# Reading a nanobody interface against an NAD(P)-binding domain, one replacement at a time

## The surface being covered

The patch in question is mostly greasy. A helix offers L122, L126, L127, M130 and I131, a nearby loop adds G72, F73 and F77, and a strand edge runs through G160, L161 and K162. Two positive charges, K162 and R193, sit around it. The target is an NAD(P)-binding domain-containing protein from Vertebrata, possibly one domain of a longer chain.

Target sequence: MKIALLGATGQTGQYLVKQALEQGHTVTAIVRNPEKLTVHHDNLKVVKADIFSANSLKTHFKDQDVVMSCLGFPASFFSVVTGYTMSMAAVIGAMREARVNRVITMTSWYTEPNSGTQSSYLIRFLLLPMIRSVLNNMYEMESFLQETQDINWTVVRPPGLKNLPATAQEFLTHEGYFVPDSSGQPARSAVGRGDVARFMLSLLNNNAWVKQGVAITTK

The binder is a nanobody that relies heavily on its third loop, CDR3. Residues are numbered straight along each chain, not by an antibody scheme.

Starting nanobody: QVQLQESGGGLVQAGGSLRLSCTYSGQTSSIAAVGWFRQAPGKERETVATIILAIGSTQYADAVKGRFTISRDNAKDTVYLEMNSLKPEDTAVYYCASVTLDASGRYEINWGQGTQVTVSS

In the starting model, V99 and L101 of the binder lay on the helix, D102 paired with the target's R193, and S104 and G105 met F73 backbone to backbone. R106, Y107 and E108 ran along the strand edge. Every gain, loss or tie below, like every structure, is a computational estimate, not a measurement. Whether any of these designs really binds is unknown.

## The CDR3 turn beside G72 and F73

Under T100S + S104G, the interface with the target was predicted to become stronger. Both replacements are in CDR3. Residue 100 had no steady target contact before or after. S104 had touched G72 with its side chain; G104 gave that up but kept its backbone hydrogen bonds to F73 and Y84. Glycine may have suited this tight spot because it has no side chain to accommodate, though the two replacements were never separated. Both were carried forward.

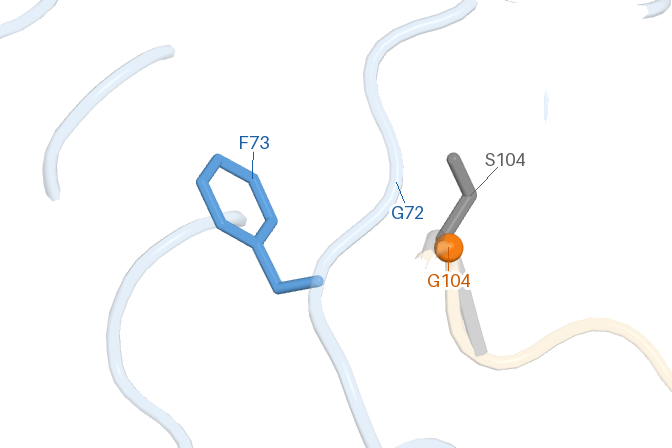
Close-up of S104G near the target's G72 and F73, with the old side chain in gray, the new one in orange and the target in blue. Throughout, dashed lines are the polar contacts of just the one model drawn; only those that persist from model to model count as bonds in the text.

Next to the running best, the A33L + G105I design was predicted to bind the target far worse. A33, in CDR1, had packed against L126 and M130, while G105 had shared a backbone hydrogen bond with F73. Neither new residue could be placed reliably, so there are no new contacts to read. Both replacements added bulk where the binder had been small, which may have been the trouble, but the pair can't be split. The running best stayed put.

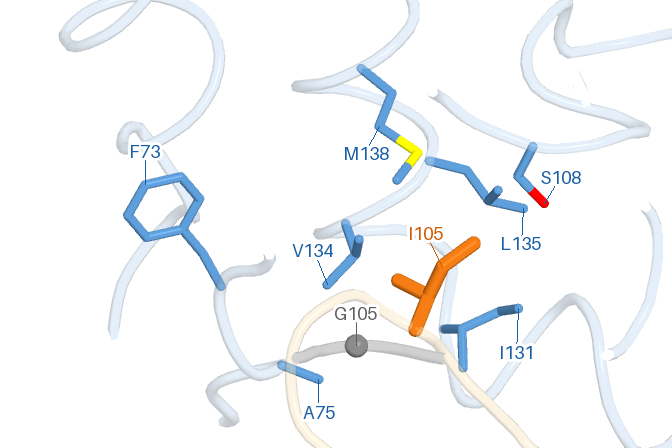
Close-up of G105I, with the target's F73, A75, S108, I131, V134, L135 and M138.

## From R193 to the M106 and L161 edge

When R106N was applied, contact with the target was expected to weaken greatly. R106, late in CDR3, had lain against M106 and L161, and its side chain had bonded to the backbone of T107. N106 kept only the L161 contact. Asparagine is much shorter than arginine, so it probably couldn't cover both residues. R106 was retained.

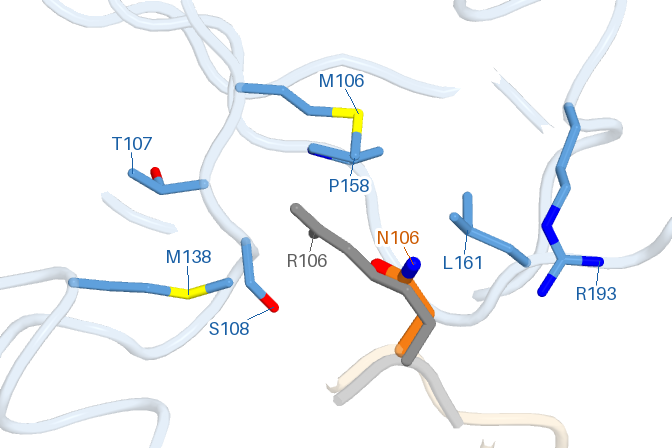
Close-up of R106N, with the target's M106, T107, S108, M138, P158, L161 and R193.

The D102H design was built from the running best. Toward the target, it was modelled as a much weaker binder. D102 had formed a salt bridge with the target's R193; H102 managed only glancing contact with R193 and L161. Losing the negative charge opposite an arginine is the likely reason. Neighbors suffered too: L101 lost I131, G104 its backbone bond to F73, and R106 its packing on M106, while V99 gained L122. D102 stayed.

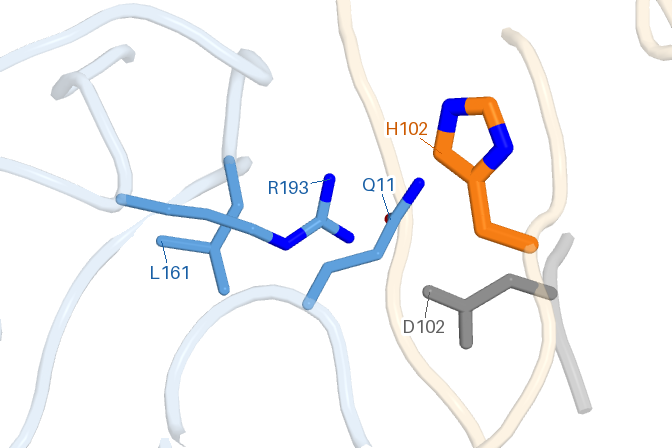
Close-up of D102H, with the target's Q11, L161 and R193.

Under A103Y + G104S, the interface with the target was predicted to become much weaker. A103 had only grazed G72, F73 and P74, and the far larger Y103 did no more than that. S104 regained the contact with G72 and kept both backbone hydrogen bonds, to F73 and Y84. On paper nothing was lost, so the contacts don't explain the drop, and neither replacement can be blamed alone. A103 and G104 were kept.

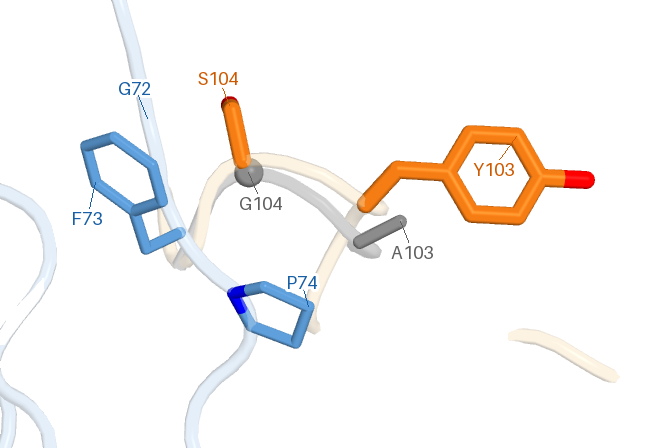
Close-up of A103Y and G104S, with the target's G72, F73 and P74.

Next to the running best, the R106P + Y107N design was predicted to bind the target far worse. R106 had covered M106 and L161. Y107 had packed on L127, I131, P159 and G160, bonded through its side chain to the backbone of G160, and paired backbone to backbone with L161. Neither replacement settled into a trustworthy position. Both are smaller than what they replaced, so lost coverage is a fair guess, with the blame unassigned. R106 and Y107 remained.

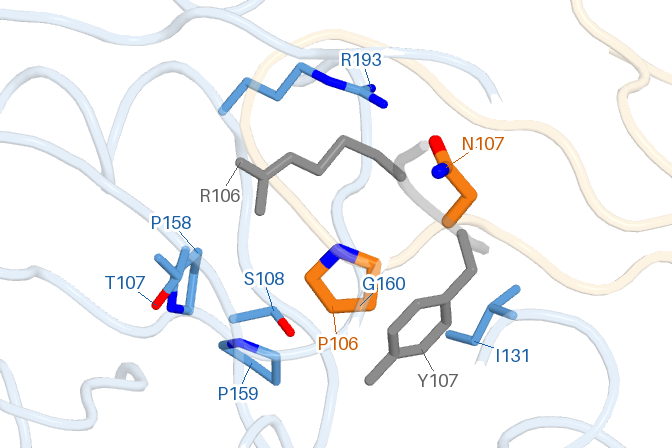
Close-up of R106P and Y107N, with the target's T107, S108, I131, P158, P159, G160 and R193.

## The helix around L126 and M130

When V99T was applied, contact with the target was expected to weaken greatly. V99, early in CDR3, had packed on L126. T99 had no dependable placement. Threonine is about valine's size but carries a polar hydroxyl, which probably sat poorly among leucines. V99 stayed in the running best.

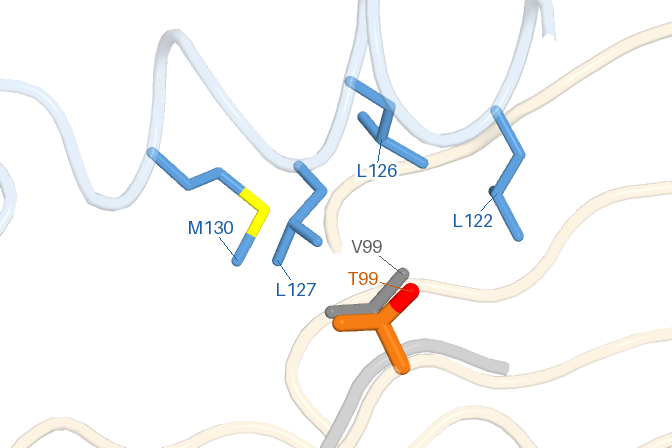
Close-up of V99T, with the target's L122, L126, L127 and M130.

The V99I design was built from the running best. Toward the target, it was modelled as the stronger binder. Where V99 had reached only L126, I99 covered L122, L126 and L127, and I52 in CDR2 also came to rest on L126. One more carbon on an already greasy side chain plausibly filled more of the space along this helix. V99I was carried forward.

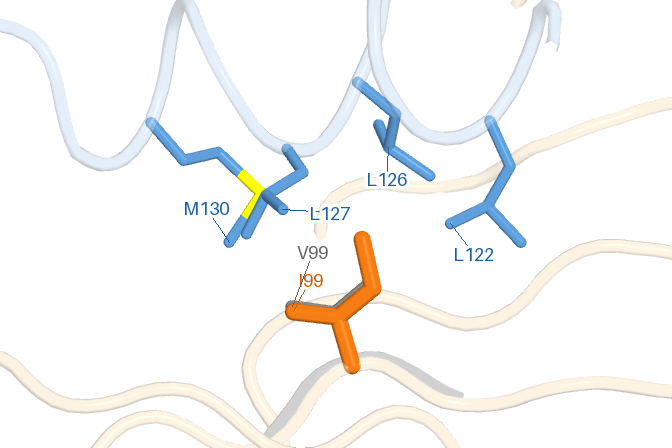
Close-up of V99I, with the target's L122, L126, L127 and M130.

Under I99L, the interface with the target was predicted to become much weaker. L99 held on to L126 and L127 but lost L122. Around it, A33 let go of M130 and T50 of L126, while A32 picked up M130. Leucine is as greasy as isoleucine and just as large, so the difference probably lies in shape: the two branch at different points. I99 was kept.

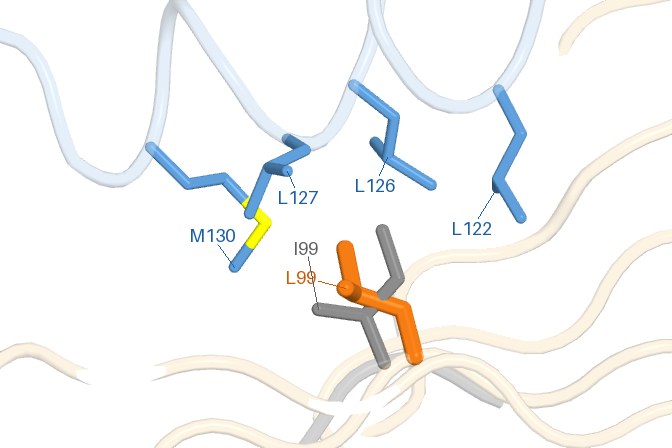
Close-up of I99L, with the target's L122, L126, L127 and M130.

Next to the running best, the L101F design was predicted to bind the target worse, though not drastically so. L101, in CDR3, had packed on M130 and I131, and F101 added L127 to those. R106 also gained a bond to the backbone of M106. Against that, G104 lost its backbone bond to Y84 and G105 its own to F73. The larger ring may have pushed the loop out of place. L101 stayed.

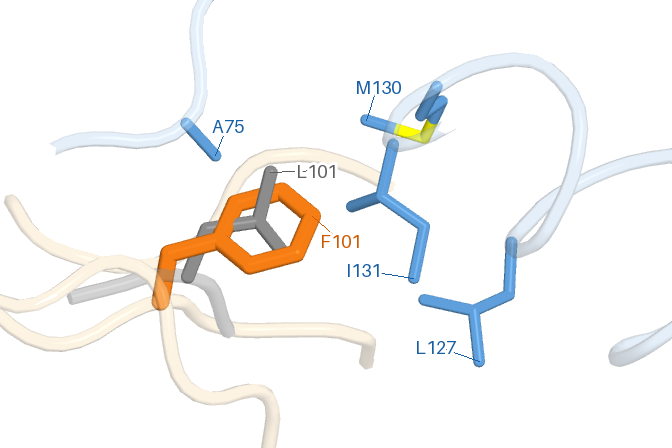
Close-up of L101F, with the target's A75, L127, M130 and I131.

When A97M was applied, contact with the target was expected to strengthen. A97, at the start of CDR3, had only brushed L122; M97 packed on it properly. I52 and I99 both gained M130, though I99 gave up L122, and R106 added a bond to the backbone of M106. A long, greasy side chain facing a leucine is a sensible match. A97M was carried forward.

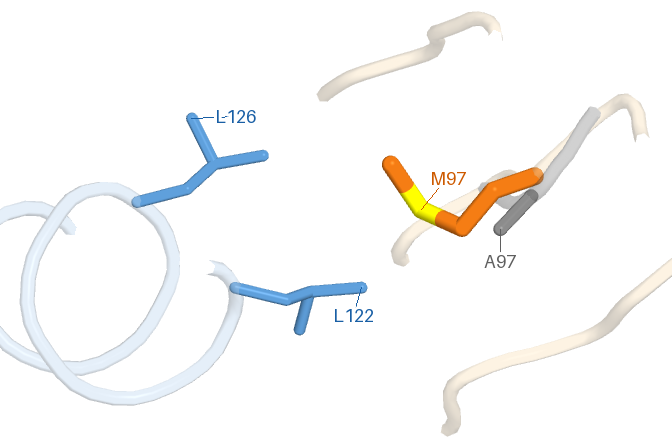
Close-up of A97M, with the target's L122 and L126.

## CDR3 again, with CDR1 alongside

The A32L + R106L design was built from the running best. Toward the target, it was modelled as a much weaker binder. A32, in CDR1, had barely met M130. R106 had packed on M106 and L161 and bonded to the backbone of M106 and T107. Neither leucine was positioned with any certainty. Leucine can't replace arginine's hydrogen bonds, but the extra bulk at 32 may matter as much. Both original residues stayed.

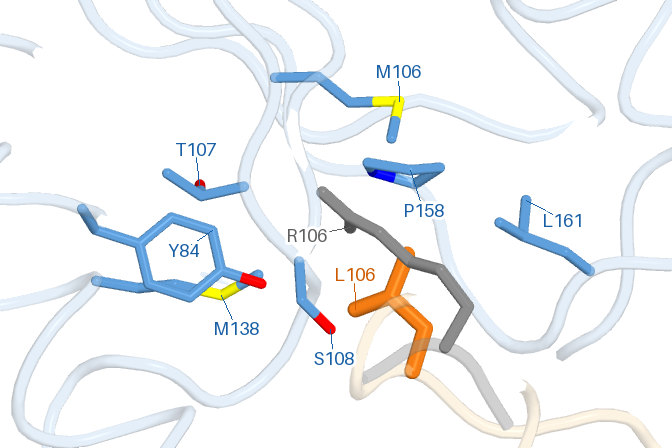
Close-up of R106L, with the target's Y84, M106, T107, S108, M138, P158 and L161.

Under G105N, the interface with the target was predicted to become much weaker. N105 found a new contact with V134, but the backbone bonds from both 105 and 104 to F73 disappeared. The likeliest reading is that a side chain here crowded the loop away from F73. G105 was kept.

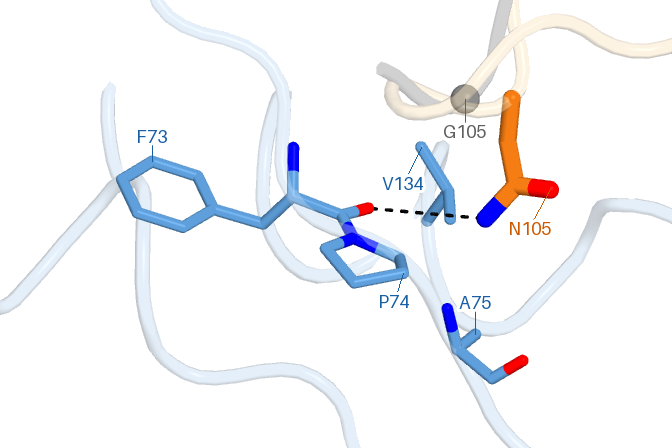
Close-up of G105N, with the target's F73, P74, A75 and V134.

Next to the running best, the D102N design was predicted to bind the target far worse. The salt bridge to R193 was gone, and N102 only skimmed R193 and Q11. Asparagine is nearly the same size as aspartate but uncharged, which again points to the negative charge. D102 stayed.

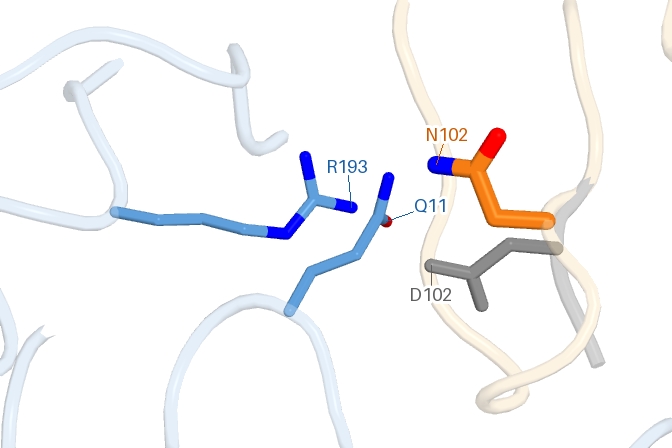
Close-up of D102N, with the target's Q11 and R193.

When L101Q was applied, contact with the target was expected to weaken greatly. L101's packing on M130 and I131 shrank to slight contact with I131 and A75. G105 lost its bond to F73 and E108 its salt bridge with K162, while R106 and I109 gained hydrogen bonds to L71 and K162. A polar side chain was probably a poor partner for this greasy patch. L101 was retained.

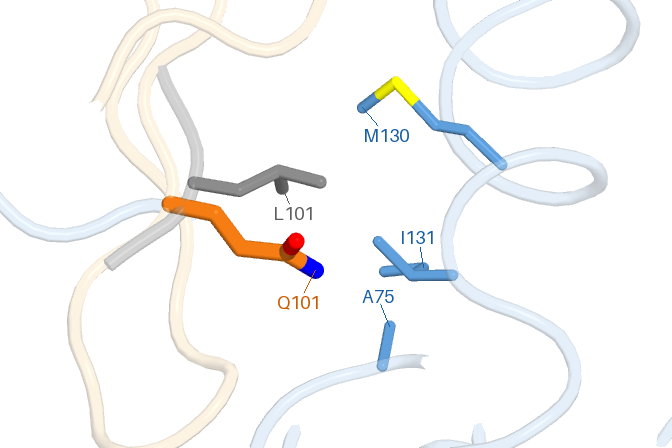
Close-up of L101Q, with the target's A75, M130 and I131.

The M97Y + Y107V design was built from the running best. Toward the target, it was modelled as a much weaker binder. Y97 had no lasting contact, where M97 had packed on L122. V107 kept G160 and the backbone pairing with L161 but lost L127, I131, P159 and the side-chain hydrogen bond. The whole binder also shifted, and A33 and F37 lost their helix contacts. Valine is too small to do tyrosine's job, but the share due to each replacement is unknown. M97 and Y107 stayed.

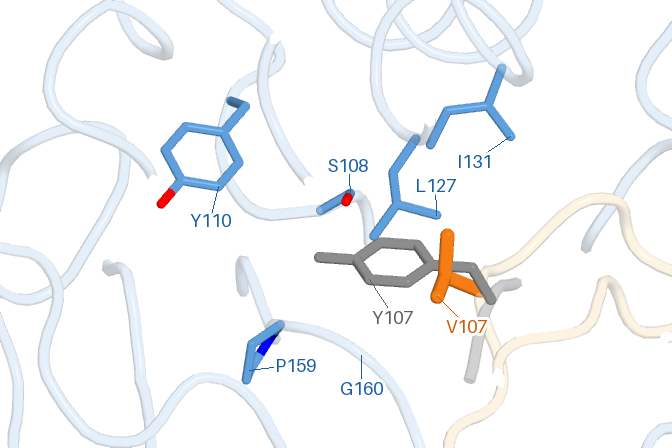
Close-up of Y107V, with the target's S108, Y110, L127, I131, P159 and G160.

Under I99S + A103P, the interface with the target was predicted to become much weaker. I99 had packed on L126, L127 and M130; A103 had made only light contact near F73. The model gave no reliable position for either new residue. Small, polar serine is an unlikely stand-in for isoleucine on this helix, though proline may have contributed. I99 and A103 were kept.

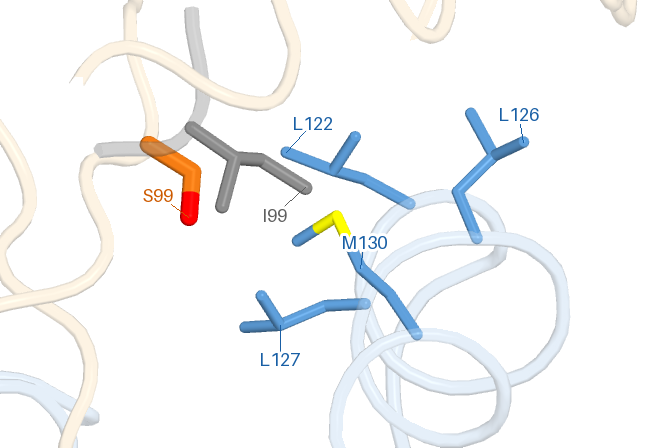
Close-up of I99S, with the target's L122, L126, L127 and M130.

Next to the running best, the R106H design was predicted to bind the target about equally well. H106 kept the packing on M106 and L161 but lost the side-chain bonds to the backbone of M106 and T107, and G104 lost its bond to F73. The retained packing may have made up for those losses. With no predicted gain, R106 stayed.

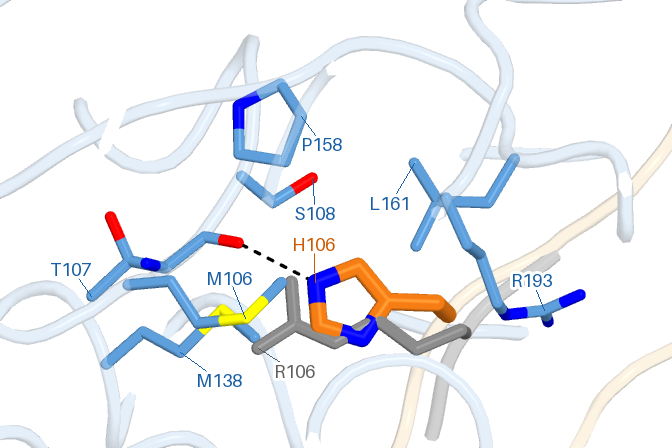
Close-up of R106H, with the target's M106, T107, S108, M138, P158, L161 and R193.

The overall best was therefore the start plus A97M, V99I, T100S and S104G, predicted to bind far better than the starting nanobody.

Final sequence: QVQLQESGGGLVQAGGSLRLSCTYSGQTSSIAAVGWFRQAPGKERETVATIILAIGSTQYADAVKGRFTISRDNAKDTVYLEMNSLKPEDTAVYYCMSISLDAGGRYEINWGQGTQVTVSS

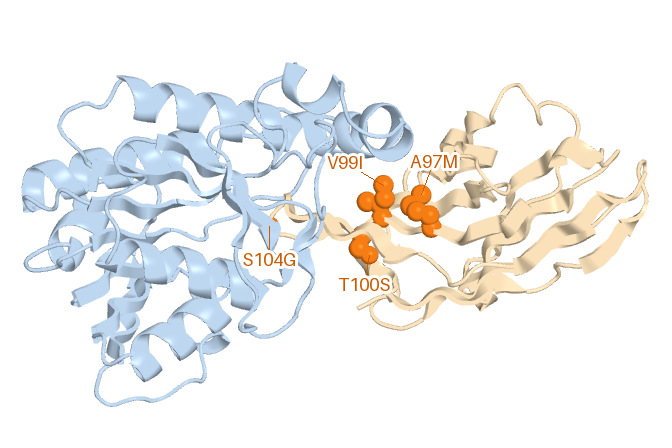
The whole final complex, with the target in pale blue, the binder in pale orange and the side chains that differ from the start as orange spheres.

## What this target wants from a binder

For the helix, the predictions favor greasy side chains of particular shapes: methionine at 97 against L122, isoleucine at 99 against L126, L127 and M130, and leucine at 101 against M130 and I131. Position 99 was fussy, since valine was weaker and leucine and threonine much weaker. At 101, phenylalanine cost something and glutamine far more.

Opposite R193, they favor a negative charge at 102; neither histidine nor asparagine sufficed. Beside F73, they favor glycine at 105. Glycine at 104 looks favorable too, but it was only ever changed along with a neighbor.

At 106, the side chain needs to cover both M106 and L161. Arginine and histidine did so about equally well, and asparagine fell short. Tyrosine at 107 has the broadest set of contacts, and both designs that replaced it did much worse, though each carried a second change. E108's salt bridge with K162 looks worth keeping, but it was never tested directly.

What to avoid, on these predictions, is polar side chains facing the helix, loss of the charge at 102, and side chains at 105. Extra bulk at 32, 33 or 103 is a more tentative warning, because it was only tried in combination.